Designing a minibinder against a Flavihumibacter hemerythrin-like protein

The surface our binder covers is mostly helical. One stretch mixes leucine and methionine side chains with aspartates and arginines, and a second runs from a helix near the target's N-terminus to its C-terminal tail. The target is a hemerythrin-like domain-containing protein from Flavihumibacter, possibly just one domain of it, and the binder has 68 residues and three helices.

The target sequence: MQRAEALQPLSRQHKAALMTCLLVRKGVSRQAPIATIVDFIRKSWEQDIAPHMAAEENVLLPLLNSHPKGKAFAATILRDHDLIRTSITHLPMDGTNYRLLGDIADMLEQHIRYEERIVFQEMQAFIPADTLNKLHITESSTAPVCNTYPVHFWE

The starting binder: LEGMSPEEREAYLRARVRPLIRERRAALGEPNDDRYREPEATEDDLEFVEENGASPSIRRFVREELAQ

Computed backbone of the complex, before any changes:
């Protein structure tokens, strides 16, 4: 199914976040320094992921909540966002281990795929196209951290 | 989270993160086991890095991962 134009900015941001997840999991697999992986995650959160989640919470979730079929989706997304936010913002530089880092990457990946494969697919069917096209998602012109991070811990 | 040791914080977070992962895997029809899975790049990852200003090193990394 072709992604609705109004949702394409979010889907582009999702691709960057999936790359972030890949790089974190590679760092874990190669046993890269934990402090470096944590720094990467926190910078990705601050520059890319937190603004993305804010846009969803401010723009997407109200639209979903305005339709009966969207209410459960909105609640699930918000619950996921709260846990992702809590998990990333409470990562210590020296007390985190590879299991937690891998779980966070897995959680973020699964959340993103849930949005792409279930939520976005379903809402394109139950929300009229004219209504969807009123969404306005602003994208940053700055390259995402996953594309510019200077320490290539995943190699 | 306030006042927790690093070990307590990890346990607290994992106790909440792991069930979320299982719930989403079930919703996506994916395997729901605890086996280690090798991280794998996809064709979508390659397209993303080539179109979005990734450094030459990151683009090379993704190409090499796909070739495996």
């Amino acid at each position: 199914m072709q992604r609705a134009e109004a949702l394409q900015p979010l889907s582009r941001q999702h691709k960057a976040a999936l790359m972030t997840c890949l790089l974190v999991r590679k760092g874990v697999s190669r046993q890269a320094p934990i402090a470096t992986i944590v720094d990467f995650i926190r910078k990705s959160w601050e520059q890319d992921i937190a603004p993305h989640m804010a846009a969803e919470e401010n723009v997407l979730l109200p639209l979903l909540n305005s339709h009966p079929k969207g209410k459960a989706f909105a609640a699930t997304i918000l619950r996921d966002h709260d846990l992702i936010r809590t998990s990333i913002t409470h990562l210590p530089m020296d007390g985190t281990n590879y299991r937690l880092l891998g779980d966070i990457a897995d959680m973020l990946e699964q959340h993103i795929r849930y949005e792409e494969r279930i939520v976005f697919q379903e809402m394109q069917a139950f929300i009229p196209a004219d209504t969807l096209n009123k969404l306005h998602i602003t994208e940053s012109s700055t390259a995402p951290v996953c594309n510019t991070y200077p320490v290539h811990f995943w190699e | 989270l306030e006042g927790m040791s690093p070990e307590e914080r990890e346990a607290y977070l994992r106790a909440r993160v792991r069930p979320l992962i299982r719930e989403r895997r079930a919703a996506l029809g994916e395997p729901n086991d605890d086996r280690y899975r090798e991280p794998e790049a996809t064709e979508d990852d390659l397209e993303f890095v080539e179109e979005n200003g990734a450094s030459p090193s990151i683009r090379r990394f993704v190409r090499e991962e796909l070739a495996q």

Every structure and outcome here is a computed prediction, with no affinity measurements behind it.

The binder's first helix lies along target residues Leu83, Leu100, Asp103 and Met107. A long loop then passes the target's Ser29, and the second and third helices meet its Met19, Asn147 and Trp154. Each design mutates the running best, initially the starting binder. Mutated residues always belong to the binder, and the partners they touch belong to the target.

We begin with I21V in the first helix, where Ile21 packs against Asp103, Asp106 and Met107. Computed binding is about the same, so the running best stays. Valine loses Asp103 but keeps the other two, which suggests that a slightly smaller branched hydrocarbon covers the patch well enough.

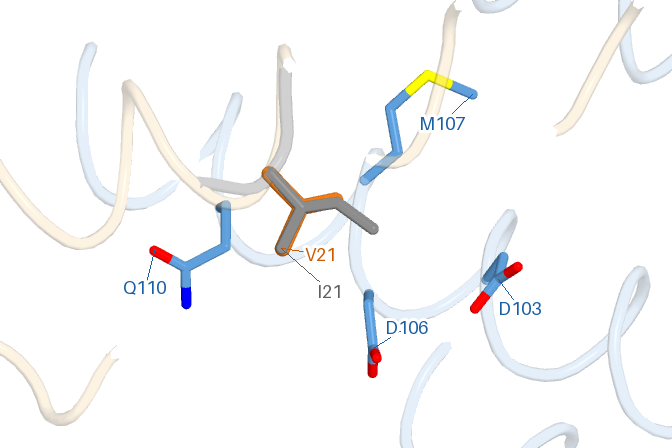
I21V near Asp103, Asp106, Met107 and Gln110, with the old side chain gray, the new one orange and target residues blue. Dashes in these pictures mark polar contacts in a single prediction; the text counts only contacts that most of the models share.

R16A and I58V come together. Arg16, in the first helix, rests on Leu83, and Ile58, in the third, on Asn147 and Trp154. The design scores level with the running best and is not kept. Alanine still reaches Leu83, and valine holds Trp154 while giving up Asn147. Apparently the arginine's long, charged end adds little.

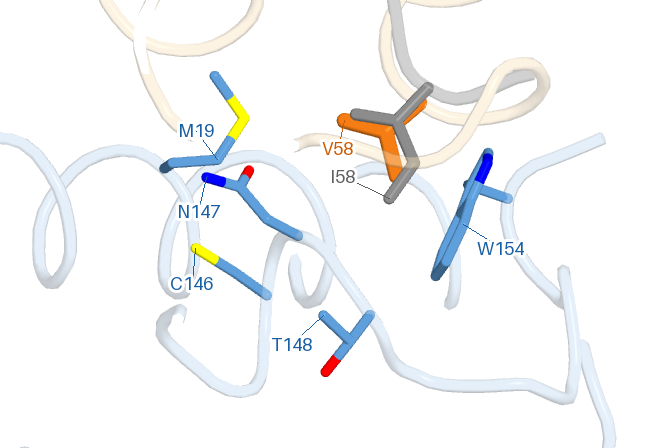
I58V with the target's Met19, Cys146, Asn147 and Trp154.

Next are L1S and I21H. The N-terminal Leu1 touches His90, and Ile21 sits on its patch around Met107. The predicted effect is strongly negative, and we discard the pair. No reliable bound arrangement emerges, so there are no new contacts to read. A polar ring may suit the methionine poorly, but the loss of the leucine could also matter.

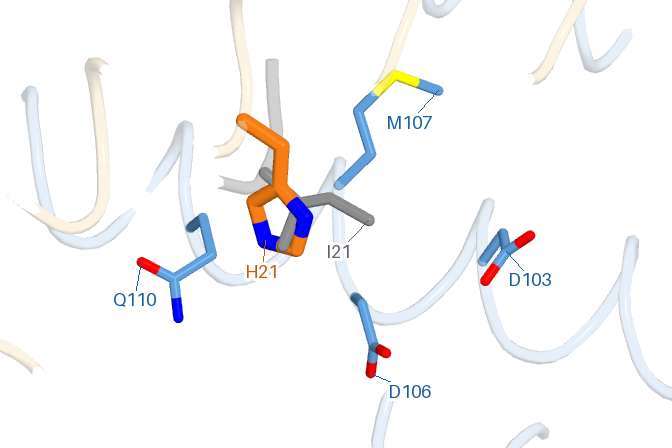
I21H with the target's Asp103, Asp106, Met107 and Gln110.

A54L changes the loop between the second and third helices, where Ala54 touches Asn147. The modelled interaction is essentially unchanged, and alanine stays. Leucine meets the same asparagine and nothing more, so its extra bulk seems to find no pocket to fill.

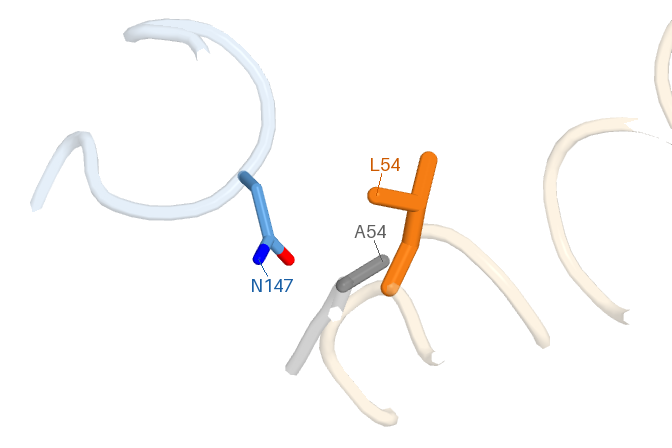
A54L beside the target's Asn147.

Now take R14E with P39R. Arg14, in the first helix, forms a salt bridge with Asp103 and packs on Leu100 and the similarly charged Arg99. Pro39, in the long loop, lies against the target's Arg25, Lys26 and Ser29. Computed binding goes down, and neither is kept. Glu14 has no stable partner, while Arg39 touches Leu22 and Arg25 and pairs with Glu109, close to the positive Arg113. Losing the Asp103 bridge or loosening the loop could each be responsible.

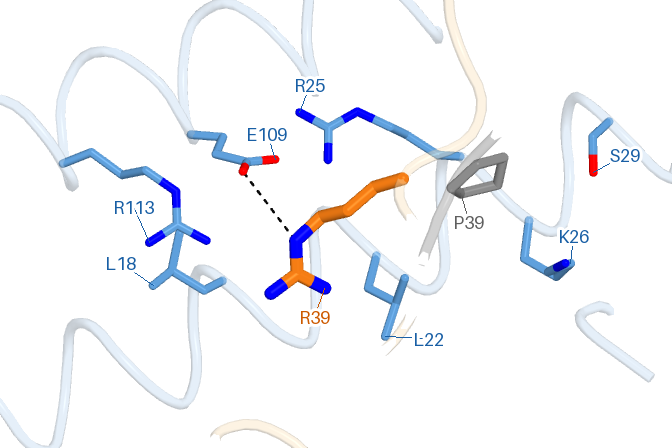
P39R among the target's Leu22, Arg25, Lys26, Glu109 and Arg113.

V62G removes a third-helix side chain that packs on Met19. This design scores below the running best and is set aside. Glycine makes no lasting contact, and the binder's Asp45 and Phe48 also come off Met19. Valine probably supports a small cluster around that methionine, and glycine tends to destabilize helices as well.

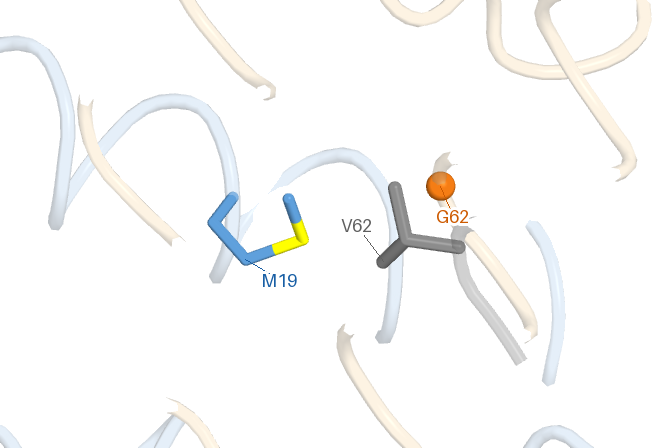
V62G beside the target's Met19.

Y36F is paired with E43Q. Tyr36, in the long loop, hydrogen-bonds to Ser29, while Glu43, in the second helix, has no regular partner. The modelled interaction gets stronger, and this becomes the running best. Phe36 packs against the target's Arg25, Val28 and Ser29, while Gln43 stays out of contact. Without its hydroxyl the ring may settle better on that surface, though removing the glutamate's charge could also contribute.

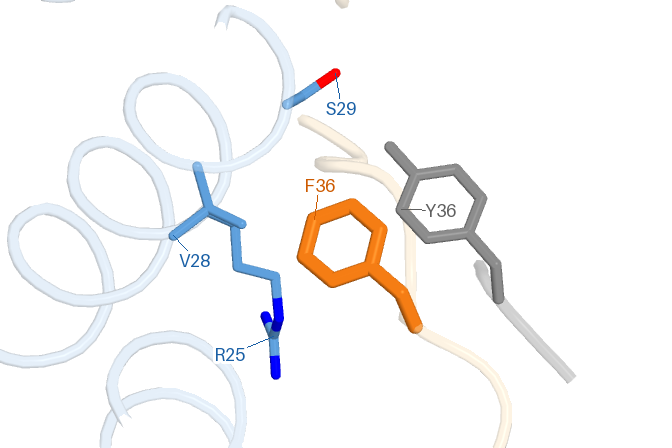
Y36F with the target's Arg25, Val28 and Ser29.

On that background come R18Y and P39M. Arg18, in the first helix, makes a salt bridge with Asp103, and Pro39 now rests on the target's Arg25 and Lys26. Computed binding goes down sharply, so both are dropped. Tyr18 hydrogen-bonds to Arg99 and Asp103, and Met39 reaches Cys21, Leu22, Arg25 and Glu109. Once again an Asp103 salt bridge and the proline disappear together, and the new contacts seem unable to compensate.

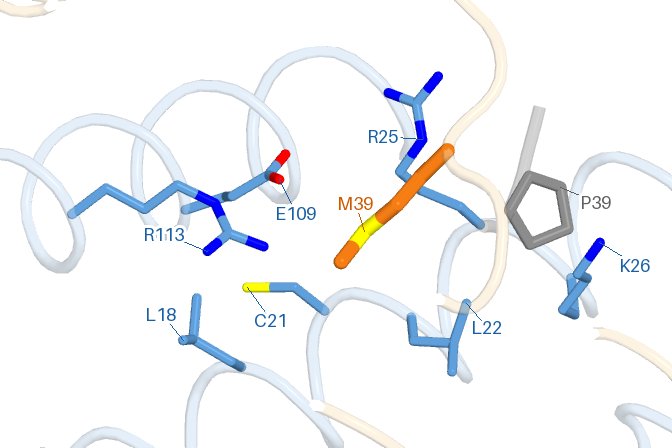
P39M among the target's Cys21, Leu22, Arg25, Lys26 and Glu109.

F48M alters the second helix, where Phe48 spans Lys15, Ala16, Met19, Cys146 and Asn147. The predicted effect is negative, and phenylalanine stays. Methionine keeps the first three partners but misses the two in the tail. A flexible chain probably fills this space less well than a broad, rigid ring.

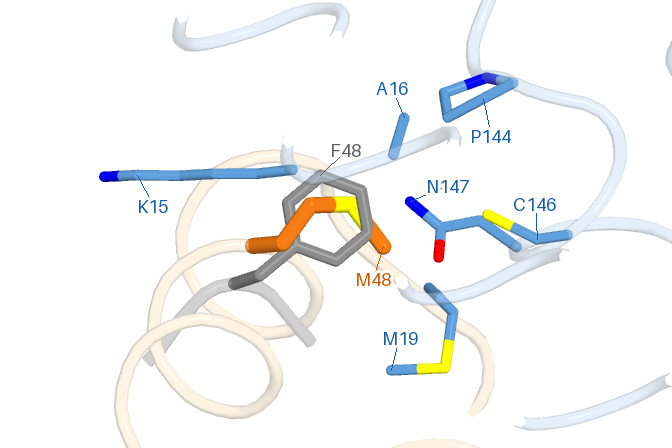
F48M with the target's Lys15, Ala16, Met19, Cys146 and Asn147.

E10W and I21E both fall in the first helix. Glu10 hydrogen-bonds to Asn97 and touches Leu100, and Ile21 covers Asp103, Asp106 and Met107. The design scores far below the running best and is abandoned. The model finds no dependable way to place it. A glutamate beside two aspartates should be repelled, although the bulky tryptophan may share the blame.

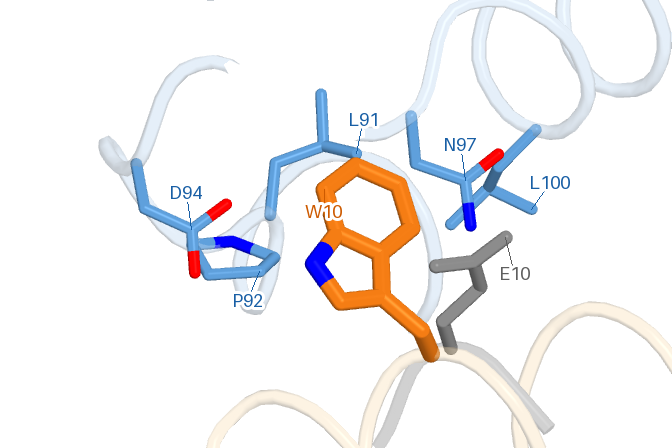
E10W near the target's Pro92, Asp94, Asn97 and Leu100.

In the same helix we have V17P and R24S. Val17 packs on Leu83, Asp103 and Met107. Arg24 bridges to Asp80, near the positive Arg79, and leans on Gln110 and Tyr114. The modelled interaction gets much weaker, and we keep neither. Pro17 loses Leu83, and Ser24 reaches only Gln110, with a hydrogen bond. Proline may distort the helix just as serine gives up the salt bridge, and we cannot separate the two.

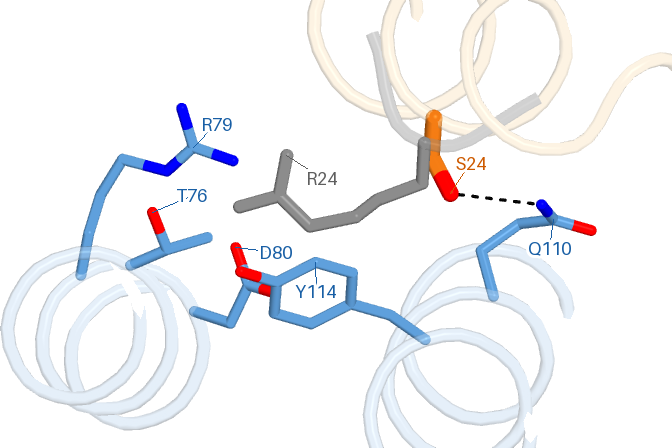
R24S with the target's Arg79, Asp80, Gln110 and Tyr114.

I21Y and I58Y replace two isoleucines, the first on Asp103, Asp106 and Met107, the second on Asn147 and Trp154. The predicted effect is large and negative, so the isoleucines remain. Tyr21 trades Asp103 for Gln110, and Tyr58 adds Met19 and Cys146, including a hydrogen bond to the cysteine's backbone. Meanwhile the binder's Arg25 loses its salt bridge to Asp106. One or both rings may be too large, displacing their neighbours.

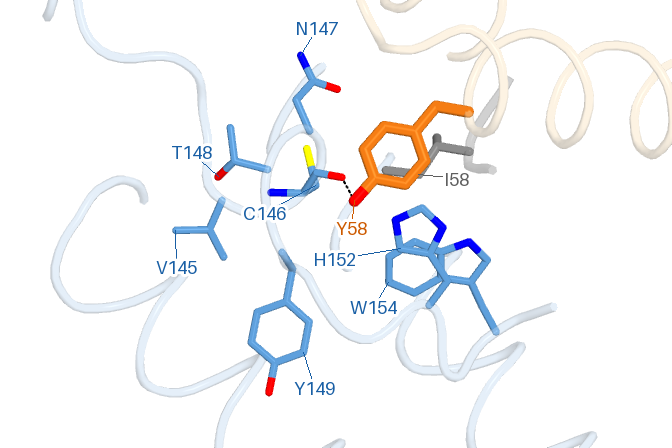
I58Y among the target's Cys146, Asn147, His152 and Trp154.

E30P sits early in the long loop, where Glu30 hydrogen-bonds to Gln110 and forms a salt bridge with Arg117. Computed binding goes down a long way, and the mutation is rejected. Proline holds no contact, and the binder's Phe36 loses all three of its partners. The likely cost is both a lost polar anchor and a redirected loop.

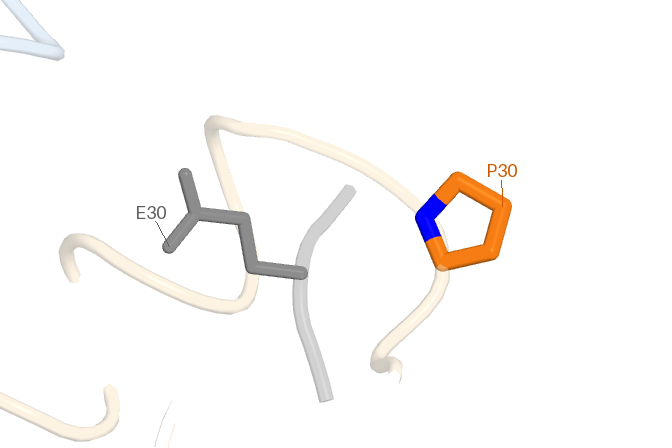
E30P, with the old binder laid onto the new pose and no target residue close enough to draw.

F61H changes a third-helix ring that packs against Leu22, Leu23, Lys26 and Trp154. It scores below the running best, which stands. Histidine keeps Lys26 and Trp154 but loses both leucines, suggesting that a smaller, more polar ring is a poor match for this greasy patch.

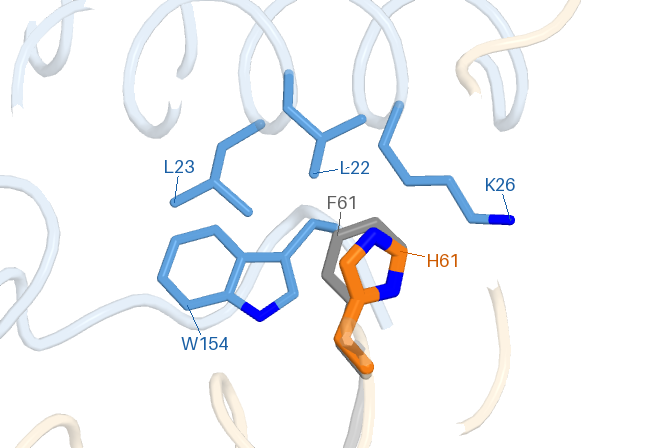
F61H with the target's Leu22, Leu23, Lys26 and Trp154.

N52M lies at the end of the second helix, where Asn52 makes a backbone-mediated hydrogen bond with Asn147. The predicted effect is positive, and Met52 joins the running best. Methionine packs on Pro144 and Asn147, and the binder's Ser55 gains a hydrogen bond to Asn147, although its Phe48 slips off Met19 and Cys146. Nonpolar packing against the tail seems to be worth more than the asparagine's bond.

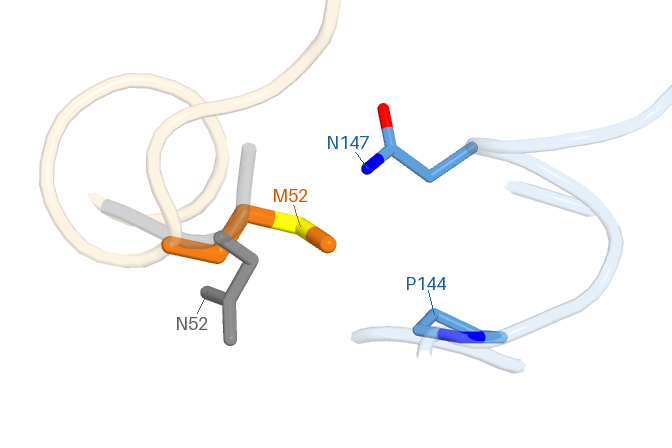
N52M with the target's Pro144 and Asn147.

F48M returns, this time with F61Y. Phe48 now touches Lys15 and Ala16, and Phe61 still covers Leu22, Leu23, Lys26 and Trp154. The modelled interaction gets weaker, and both phenylalanines stay. Tyr61 keeps the same partners, while Met48 meets Lys15, Leu18 and Met19, and the binder's Met52 leaves Pro144 and Asn147. F48M is the natural suspect given its earlier result, but tyrosine is never tested alone.

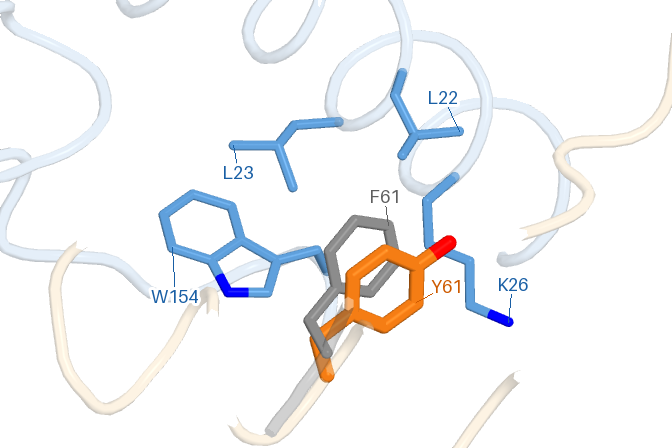
F61Y with the target's Leu22, Leu23, Lys26 and Trp154.

E10K reverses the charge of Glu10, which contacts Asn97 and Leu100. Computed binding holds about steady, so the running best is retained. Lysine instead lies against Gly95 and hydrogen-bonds to its backbone. This edge of the interface appears to accept either charge.

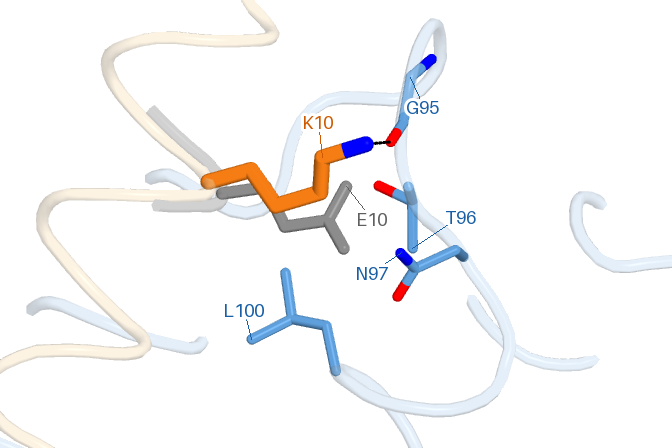
E10K near the target's Gly95, Thr96, Asn97 and Leu100.

R60K affects the third helix, where Arg60 has a salt bridge with Glu155. The predicted effect is neutral, and arginine stays. Lysine forms no persistent contact, so this bridge to the target's very end probably contributes little.

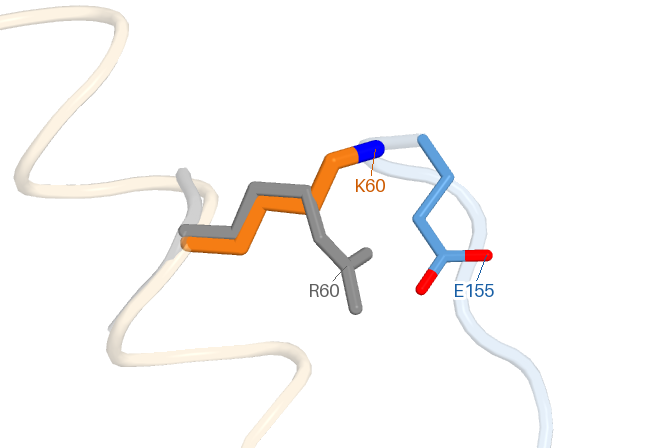
R60K beside the target's Glu155.

I58S and E65K share the third helix. Ile58 now packs on Leu23 and Trp154, and Glu65 pairs with Lys26. The design scores far below the running best and is not adopted. Ser58 only hydrogen-bonds to the Cys146 backbone, Lys65 finds no partner, and the binder's Phe61 loses Trp154. Lost hydrophobic packing and a lysine facing a lysine are both plausible causes.

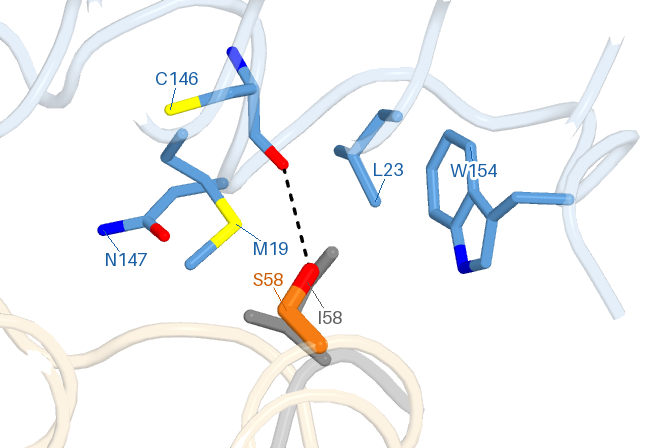
I58S with the target's Met19, Leu23, Cys146, Asn147 and Trp154.

The best design overall carries Y36F, E43Q and N52M. It scores far above the starting binder, and its interface is predicted with confidence.

Its sequence: LEGMSPEEREAYLRARVRPLIRERRAALGEPNDDRFREPEATQDDLEFVEEMGASPSIRRFVREELAQ

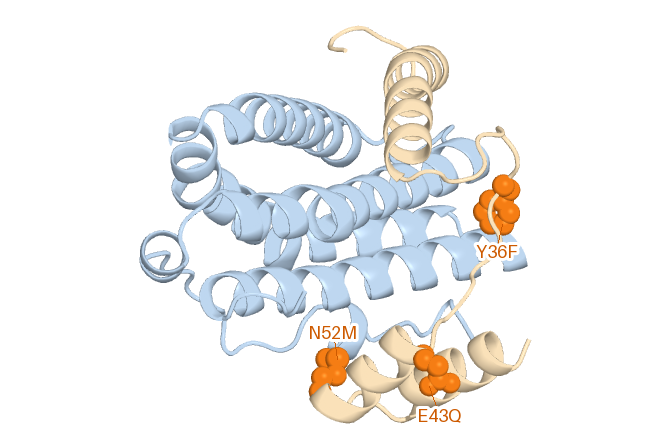
The whole final complex, with the target pale blue, the binder pale orange and the side chains that differ from the start as orange spheres.

So what does this target want? Along the first helix, the predictions favor compact hydrocarbon side chains facing the target's Leu83 and Met107: the binder's Val17, Leu20, and isoleucine or valine at position 21. Around them, the binder's Arg14 and Arg18 pair with the target's Asp103, its Arg24 with Asp80, and its Arg25 with Asp106. These bridges look worth preserving, though none is tested in isolation. In the long loop, the predictions favor Glu30 reaching the target's Gln110 and Arg117, and the best design has Phe36 and Pro39 lying against the target's Arg25.

On the other stretch they favor nonpolar packing: the binder's Phe48 on the target's Lys15 and Ala16, Met52 on Pro144 and Asn147, isoleucine or valine at 58 on Trp154, Phe61 on Leu22 and Leu23, and Val62 on Met19. Binder positions 10, 16, 54 and 60 each accept at least one substitute with little predicted change.

The predictions argue against proline at binder position 30, methionine at 48, histidine at 61 and glycine at 62. On evidence from paired mutations only, they also discourage bulky or polar residues at 21 and 58, proline at 17, replacing Pro39, and reversing the charge at 14 or 65. Reaching more of the target is not enough, and what the predictions favor is a side chain whose size and chemistry suit the patch beneath it.